Target, beta-1,6-galactofuranosyltransferase from Weissella cibaria (possibly one domain of it): MSYWVFDHIEVDDYLVFDKPKRDVVTFATAIGWQKLPYFITAWSDEPEASIRARLIGVLAATQAGDTVLHQVPSYNGYRYDEIVLDEMTQRGLINVAIVHDLESIRLGEKVLEPELTLLRQFKAIIVHNQRMKAWL

Starting design, a 68-residue minibinder: QNYVREDEGEPTPLDLSLPRNIIELDEENGEVYVYFEDGGVPIVERYRLPTDSSEPPLQQLLRYLFPP

The two are predicted to dock like this:
């Protein structure tokens, strides 16, 4: 059984990678967790088969029963992450998340249900403050 | 209401077979709250992180909740 952390990788120079997500990777690797690349793409409607094919390659070294720490929110959107979690769950991986921000607090009811639907798929979620806990 | 169990010292490893695991990390006060359900009963456990450690709080949390 191994522990993994998603390391967000910008494919293009379009996005600025933030420090809190970098710190999570630093902290996890300091205690022996391994990195998995989470590619941030500019394709808002990338075909599902393309996403799954890339994930199969990314997950090649993982085994059923391994735990993966996701970093939420991602820059690829809820549709993308639903597909990612579905593939990883079918592989027998245990998905946990650290929540850096709750978009429904900032963006309102429009994203509330997609965000909650995504978060419910994790076996555990880590939040940074009481306000986030109360919202959930 | 949640049933409160208070523990001293380090958080115990998560039992991921139990549902609704939410971990609240209060870095400012050095506290961790672990929420889960056991037999349909909502439980919260409170832990205090060591004050004499220079290790980042999130790193400590990951080490305690997800042991090798």
């Amino acid at each position: 059984m191994s522990y993994w952390v998603f390391d967000h990788i910008e494919v293009d120079d379009y996005l600025v990678f933030d420090k809190p997500k970098r710190d999570v990777v630093t902290f996890a690797t300091a205690i022996g967790w391994q990195k998995l690349p989470y590619f941030i793409t500019a394709w808002s409607d990338e075909p599902e088969a393309s996403i799954r094919a890339r994930l199969i390659g990314v997950l090649a070294a993982t085994q059923a029963g391994d735990t993966v720490l996701h970093q939420v929110p991602s820059y690829n959107g809820y549709r993308y992450d639903e597909i990612v979690l579905d593939e990883m769950t079918q592989r027998g991986l245990i998905n946990v998340a650290i929540v850096h921000d709750l978009e429904s607090i900032r963006l309102g009811e429009k994203v509330l249900e997609p965000e909650l639907t995504l978060l419910r798929q994790f076996k555990a979620i880590i939040v940074h403050n009481q306000r986030m806990k109360a919202w959930l | 209401q949640n049933y409160v169990r208070e523990d001293e010292g380090e958080p115990t490893p998560l039992d991921l077979s139990l549902p609704r695991n939410i971990i609240e990390l209060d870095e400012e006060n050095g506290e961790v709250y672990v929420y889960f359900e056991d037999g349909g009963v909502p439980i919260v456990e409170r832990y205090r992180l060591p004050t004499d450690s220079s290790e980042p709080p999130l790193q400590q949390l990951l080490r305690y909740l997800f042991p090798p």

The site has two parts. The binder's second strand, residues 21 to 25, pairs with the target strand running from A124 to V127. The binder's helix and tail lie against a largely nonpolar surface that includes target Y3, F27, I31, W33, L69 and V96. All structures and effects described here come from computation, not experiment.

## Mutant 1: N21Y

Binder N21 hydrogen-bonds to the backbone of target K123 and I125 and rests against A124. N21Y is predicted to make the binder superior to the starting design, and it becomes the current lead.

Y21 keeps the A124 contact and now pairs backbone to backbone with both K123 and I125. In the preceding binder loop, the L16 and L18 backbones bond to K123, and R20 meets target R120. Asparagine is a poor strand former, so replacing it may steady the pairing.

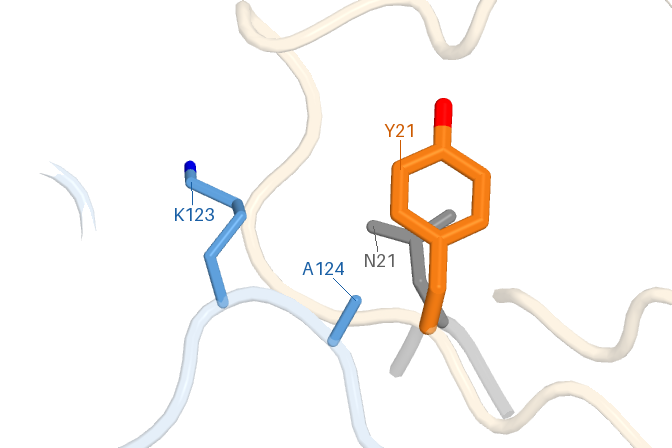
N21Y beside target K123 and A124, with the old side chain gray, the new one orange and target residues blue. The close-ups each come from a single predicted structure, whose polar contacts are dashed; the description keeps to bonds found in a majority of the models.

## Mutant 2: E24R+Q59K

Binder E24 lies against target V127, N129 and Q130, bonding to the Q130 backbone, while Q59 rests on F27 and I31. The computed call on binding for E24R+Q59K is strongly unfavorable.

Both new residues keep the same neighbors, and R24 still bonds to Q130, though binder L58 loses target V24. The added positive charge may be unwelcome, but this pair cannot show at which position.

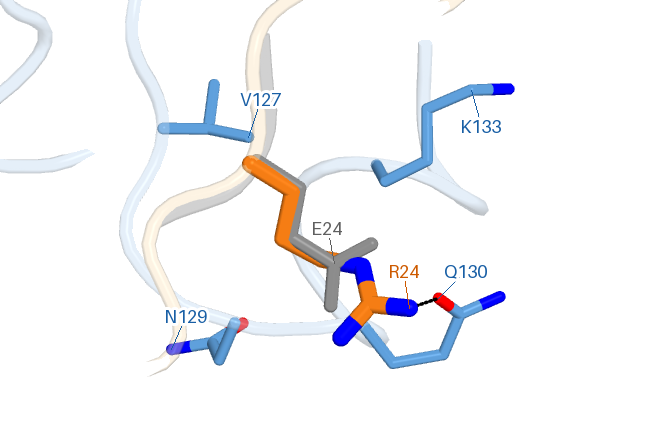
E24R with target V127, N129, Q130 and K133.

## Mutant 3: Q59K

Here only binder Q59, the helix residue on target F27 and I31, changes. The binder with Q59K is expected to bind less avidly than the current lead.

K59 touches the same two residues, and L58 again leaves V24. A charge probably sits poorly against this nonpolar patch. The loss is smaller than in mutant 2, suggesting that E24R adds a cost there.

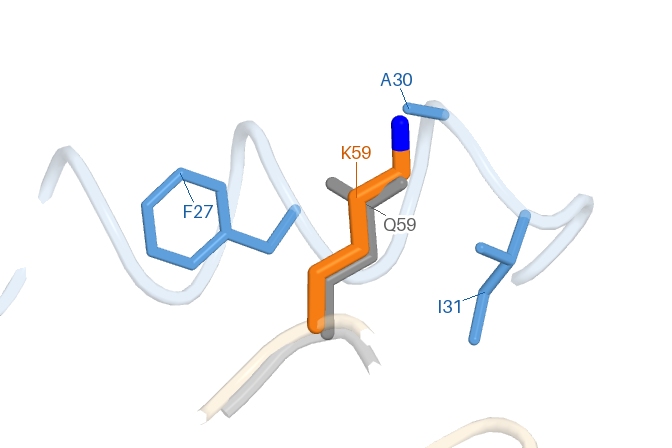
Q59K with target F27, A30 and I31.

## Mutant 4: E24L+F66Y

Binder E24 contacts target V127, N129 and Q130. F66, in the tail, nestles among Y3, W33, T67 and V96, with a backbone hydrogen bond to Y3. Predicted binding after E24L+F66Y is sharply reduced.

L24 adds target H128 but gives up the bond to Q130, and Y66 loses both V96 and the bond to Y3. A hydroxyl may fit badly in this mostly nonpolar pocket, although either substitution could be responsible.

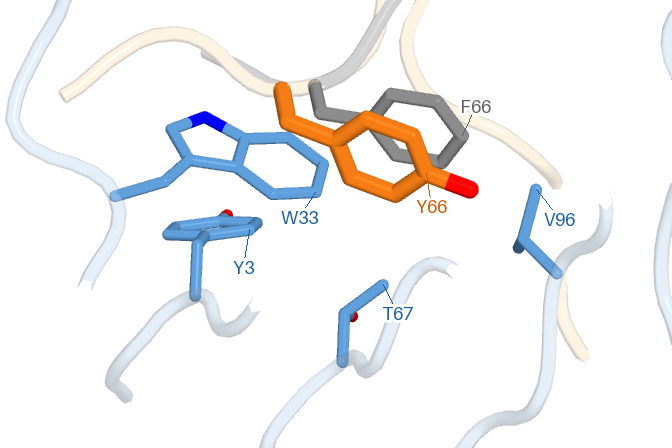
F66Y with target Y3, W33, T67 and V96.

## Mutant 5: Q59S+F66W

Binder Q59 covers target F27 and I31, and F66 occupies the pocket by Y3 and W33. The prediction flags Q59S+F66W as probably making no difference to affinity, so the lead stays.

S59 trades its packing for a hydrogen bond to the F27 backbone. W66 loses T67 and the bond to Y3, but keeps V96 and reaches A124 and I126. The pocket seems to have room for a larger ring, though a gain at one position could mask a loss at the other.

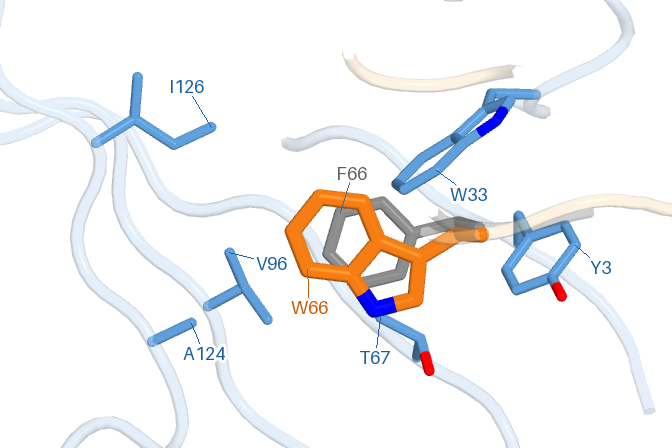
F66W with target Y3, W33, T67, V96, A124 and I126.

## Mutant 6: L16V+L62H

Binder L16 bonds through its backbone to target K123, and L62 sits against A28, W33 and L69. With L16V+L62H in place, the binder is predicted to hold the target far more loosely.

V16 keeps its bond and adds target I94. H62 exchanges A28 for I31, and L58 loses V24. Placing polar histidine among nonpolar side chains is the likelier cause, though it is not tested alone.

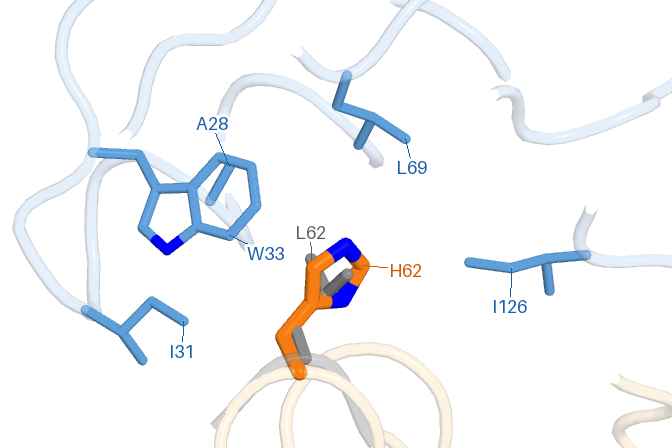
L62H with target A28, I31, W33, L69 and I126.

## Mutant 7: Y21Q

Binder Y21 pairs with target K123 and I125 and leans on A124. Y21Q presumably leaves the binder on par with the current lead in predicted binding, and it is not kept.

Q21 retains both backbone pairings but loses A124, which binder L14 picks up. L16 gains I94, while binder R20 comes close to the like-charged target R120. The pairing thus appears to matter more than the ring. L58 loses V24 here too, so that contact alone is unlikely to explain the earlier losses.

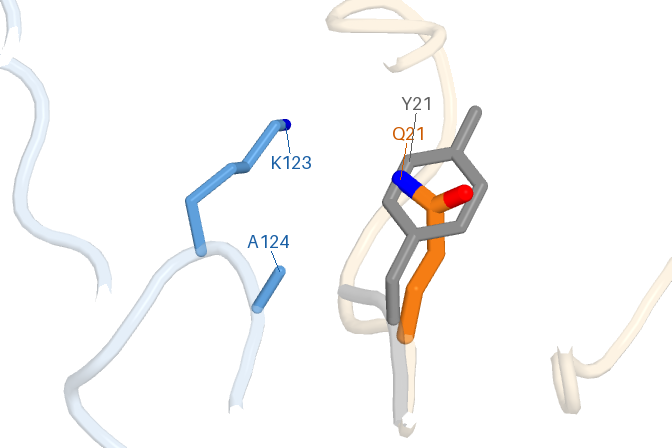
Y21Q with target K123 and A124.

## Mutant 8: E10P+L18G

Both positions lie in loops: binder E10 has no lasting target contact, and L18 bonds through its backbone to target K123. The computed verdict on binding for E10P+L18G is favorable, and this mutant becomes the current lead.

P10 stays clear of the target, and G18 keeps the bond. Binder L16 swaps its K123 bond for contact with I94, and R20 gains a bond to the F122 backbone. Proline restricts a backbone and glycine frees it, so the loop may settle more comfortably, but neither can be credited alone.

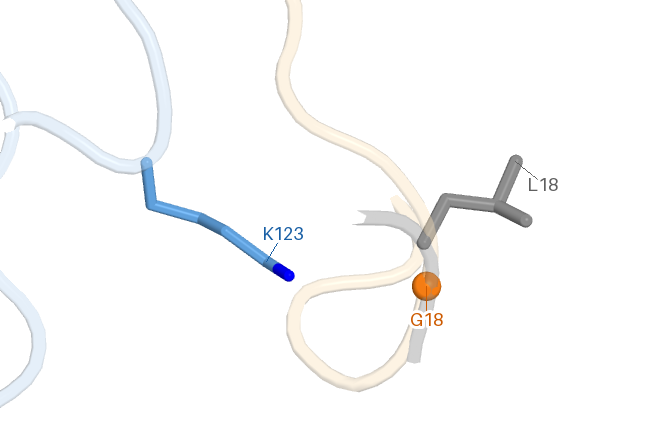
L18G with target K123.

## Mutant 9: F66A

In the new lead, binder F66 touches target Y3, W33, T67 and V96. The binder with F66A is expected to bind much less avidly.

A66 reaches only Y3 and W33, and neighboring P67 loses its backbone bond to Y3. A methyl group probably leaves the pocket underfilled and the tail poorly anchored. This single substitution shows how much the predicted interface depends on position 66.

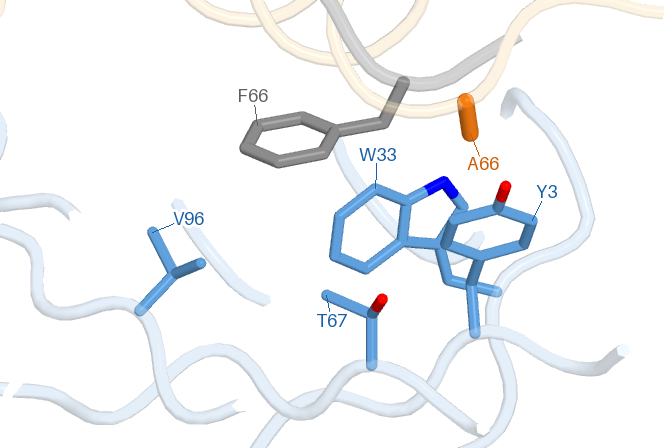
F66A with target Y3, W33, T67 and V96.

## Mutant 10: G18W+P67W

Binder G18 and P67 make backbone hydrogen bonds to target K123 and Y3, respectively. Modelled binding after G18W+P67W is reduced.

W18 keeps its bond, but W67 only grazes Y3. Binder L16 regains its K123 bond, while R20 loses its bonds to L119 and F122, and F66 loses target T67. The bulky rings appear to disturb their neighbors while adding little packing, and their shares of the loss are unknown.

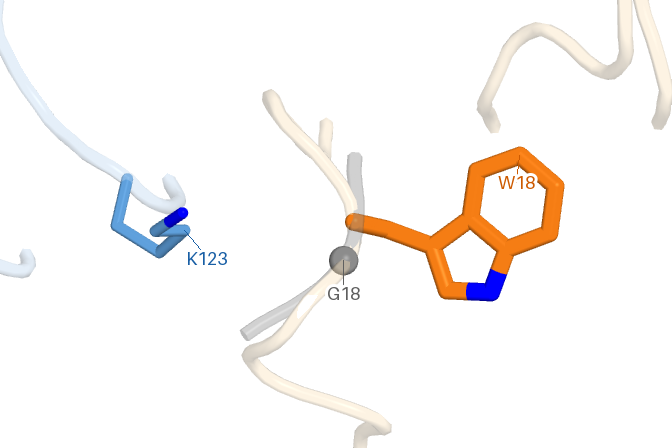
G18W with target K123.

## Mutant 11: Y35F

Binder Y35, on the third strand, lies against target K133. The prediction flags Y35F as likely neutral for affinity, and the lead is unchanged.

Without the hydroxyl, F35 has no persistent target contact. Binder R20 also gains contact with K123 and drops its bond to L119. The contact between Y35 and K133 therefore seems peripheral.

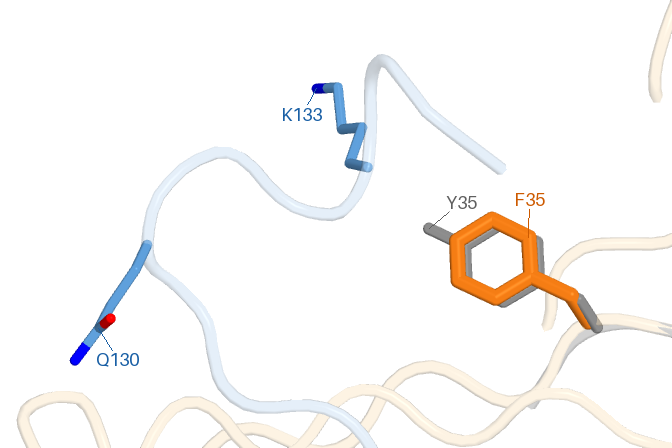
Y35F with target Q130 and K133.

## Mutant 12: L16Q+Y21L

Binder L16 rests on target I94, and Y21 pairs with K123 and I125 beside A124. Once L16Q+Y21L is introduced, the binder is predicted to bind much more loosely.

L21 preserves the tyrosine's contacts. Q16 leaves I94 and bonds to the backbone of G92, L93 and K123. New hydrogen bonds need not repay the cost of stripping water from a polar group, which may be the trouble here, though Y21L could contribute.

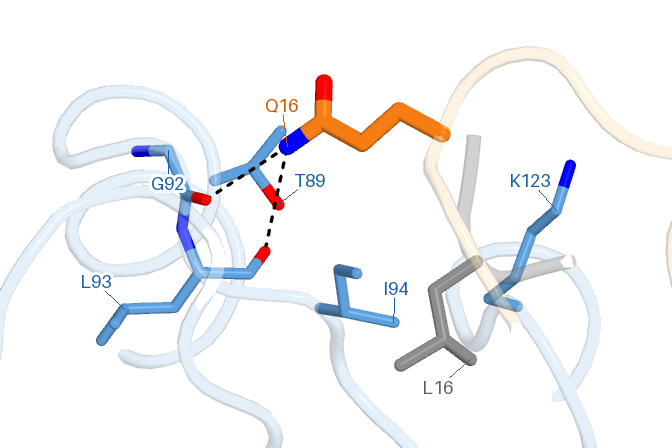
L16Q with target T89, G92, L93, I94 and K123, the old binder laid onto the new pose.

## Mutant 13: P19E+Y21M

Binder P19 only brushes target K123, while Y21 makes the strand pairing and touches A124. P19E+Y21M is predicted to make the binder inferior to the current lead.

E19 hardly meets K123 despite their opposite charges, and M21 keeps the tyrosine's contacts. The contacts do not explain the loss. Removing proline's constraint on the loop is one possibility.

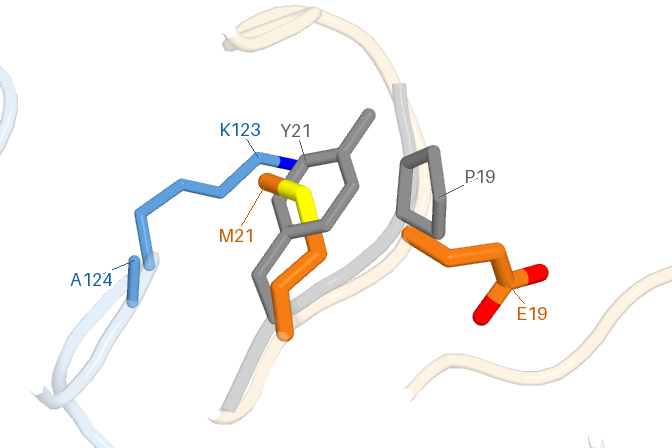
Y21M and P19E with target K123 and A124.

## Mutant 14: Y21F+I22V

Binder Y21 sits on target A124, and I22 touches I125 and K133. For Y21F+I22V, the computed call on binding is neutral, so neither substitution is carried forward.

F21 retains A124 and both backbone pairings, while V22 keeps I125 but loses K133. Both residues suit a strand, and neither the hydroxyl nor the reach to K133 appears essential.

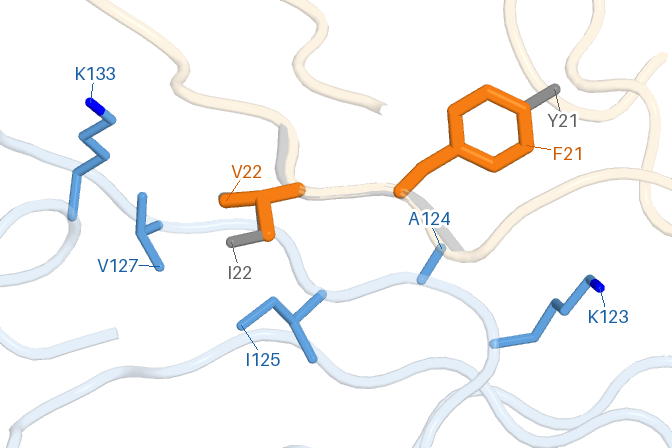
Y21F and I22V with target K123, A124, I125, V127 and K133.

## Mutant 15: I23V

Binder I23 pairs with the backbone of target I125 and V127 and packs against I126. The binder with I23V is expected to bind about as avidly as the current lead, which stays.

V23 keeps all these contacts, although binder I22 loses K133. Valine is beta-branched like isoleucine and probably supports the strand equally well.

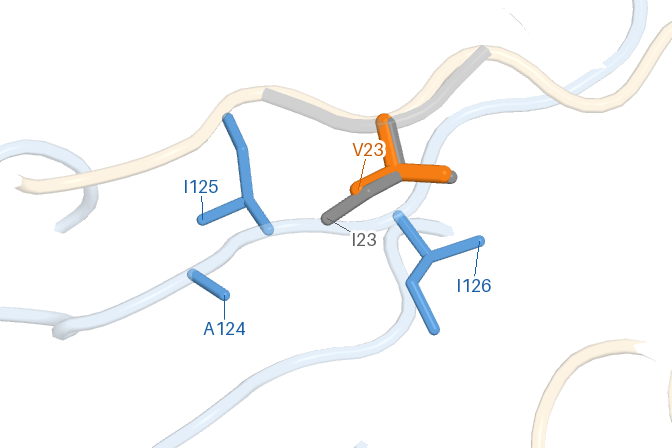
I23V with target A124, I125 and I126.

## Mutant 16: E24L

Binder E24 lies along target V127, N129 and Q130, bonding to the Q130 backbone. Predicted binding after E24L is essentially unchanged, and the lead is retained.

L24 again loses the bond and adds H128, so an acid seems unnecessary here. This points to F66Y as the main cost in mutant 4, although that mutant is built on an earlier lead.

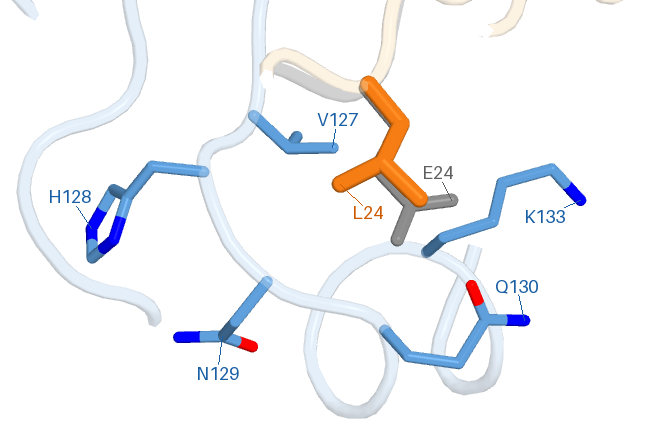
E24L with target V127, H128, N129, Q130 and K133.

## Mutant 17: R20E+Q59L

Binder R20 bonds to the backbone of target L119, R120 and F122, and Q59 rests on F27 and I31. The prediction flags R20E+Q59L as having little effect on affinity, and it is not adopted.

E20 gives up those bonds and lies against K123, while L59 keeps both neighbors. Either the arginine's bonds contribute little, or leucine's fit to the nonpolar patch offsets their loss.

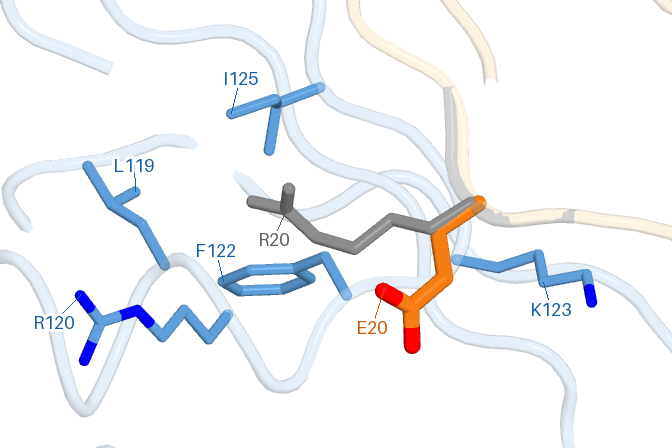
R20E with target L119, R120, F122, K123 and I125.

## Mutant 18: Q59I+F66L

Binder Q59 touches target F27 and I31, and F66 contacts Y3, W33, T67 and V96. With Q59I+F66L, the binder is predicted to bind more loosely than the current lead.

I59 keeps only F27, and L66 only W33. Binder P68 moves onto Y3, I31 and W33, while L62 loses W33 and L69. Leucine may fill the pocket too poorly, consistent with F66A, but isoleucine, a weaker helix former, could share the blame.

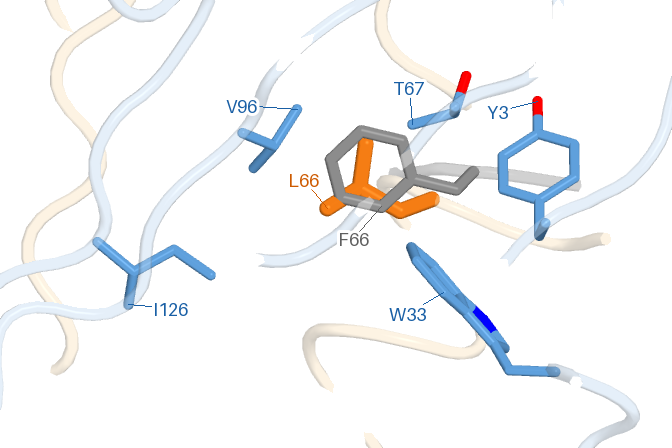
F66L with target Y3, W33, T67, V96 and I126.

## What the target wants

The best design is mutant 8, carrying E10P+L18G+N21Y. It is predicted to bind far better than the starting design, with a confidently modelled interface.

Final sequence: QNYVREDEGPPTPLDLSGPRYIIELDEENGEVYVYFEDGGVPIVERYRLPTDSSEPPLQQLLRYLFPP

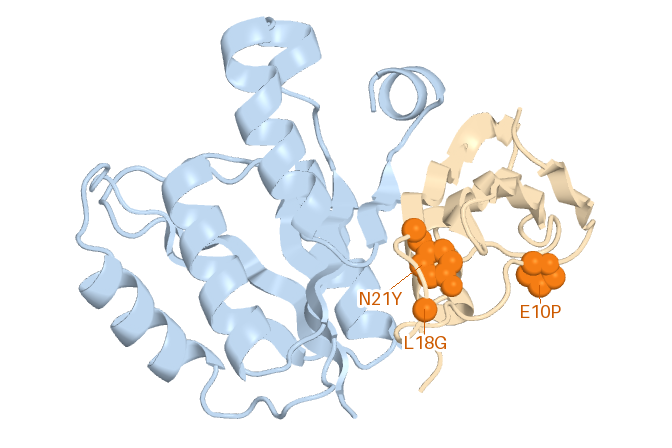
The final complex, with the target pale blue, the binder pale orange and the side chains that differ from the start as orange spheres.

The predictions favor a binder strand whose positions 21, 23 and 25 pair with the backbone of target K123, I125 and V127. At 21, tyrosine outperforms asparagine, with glutamine and apparently phenylalanine doing as well. Isoleucine or valine suits 22 and 23, and 24 accepts glutamate or leucine but probably not arginine. In the preceding loop, they favor P10 with G18 and, less certainly, keeping P19 and a nonpolar residue at 16 against target I94.

On the nonpolar surface, they favor a large aromatic at binder position 66: phenylalanine, or possibly tryptophan. Alanine is costly there, and tyrosine and leucine are suspect. Leucine at 62 appears best kept against target A28, W33 and L69, and an uncharged residue suits 59 beside F27 and I31. The changes to avoid are lysine at 59, an underfilled pocket at 66 and, on the evidence of paired substitutions, histidine at 62 or tryptophans at 18 and 67.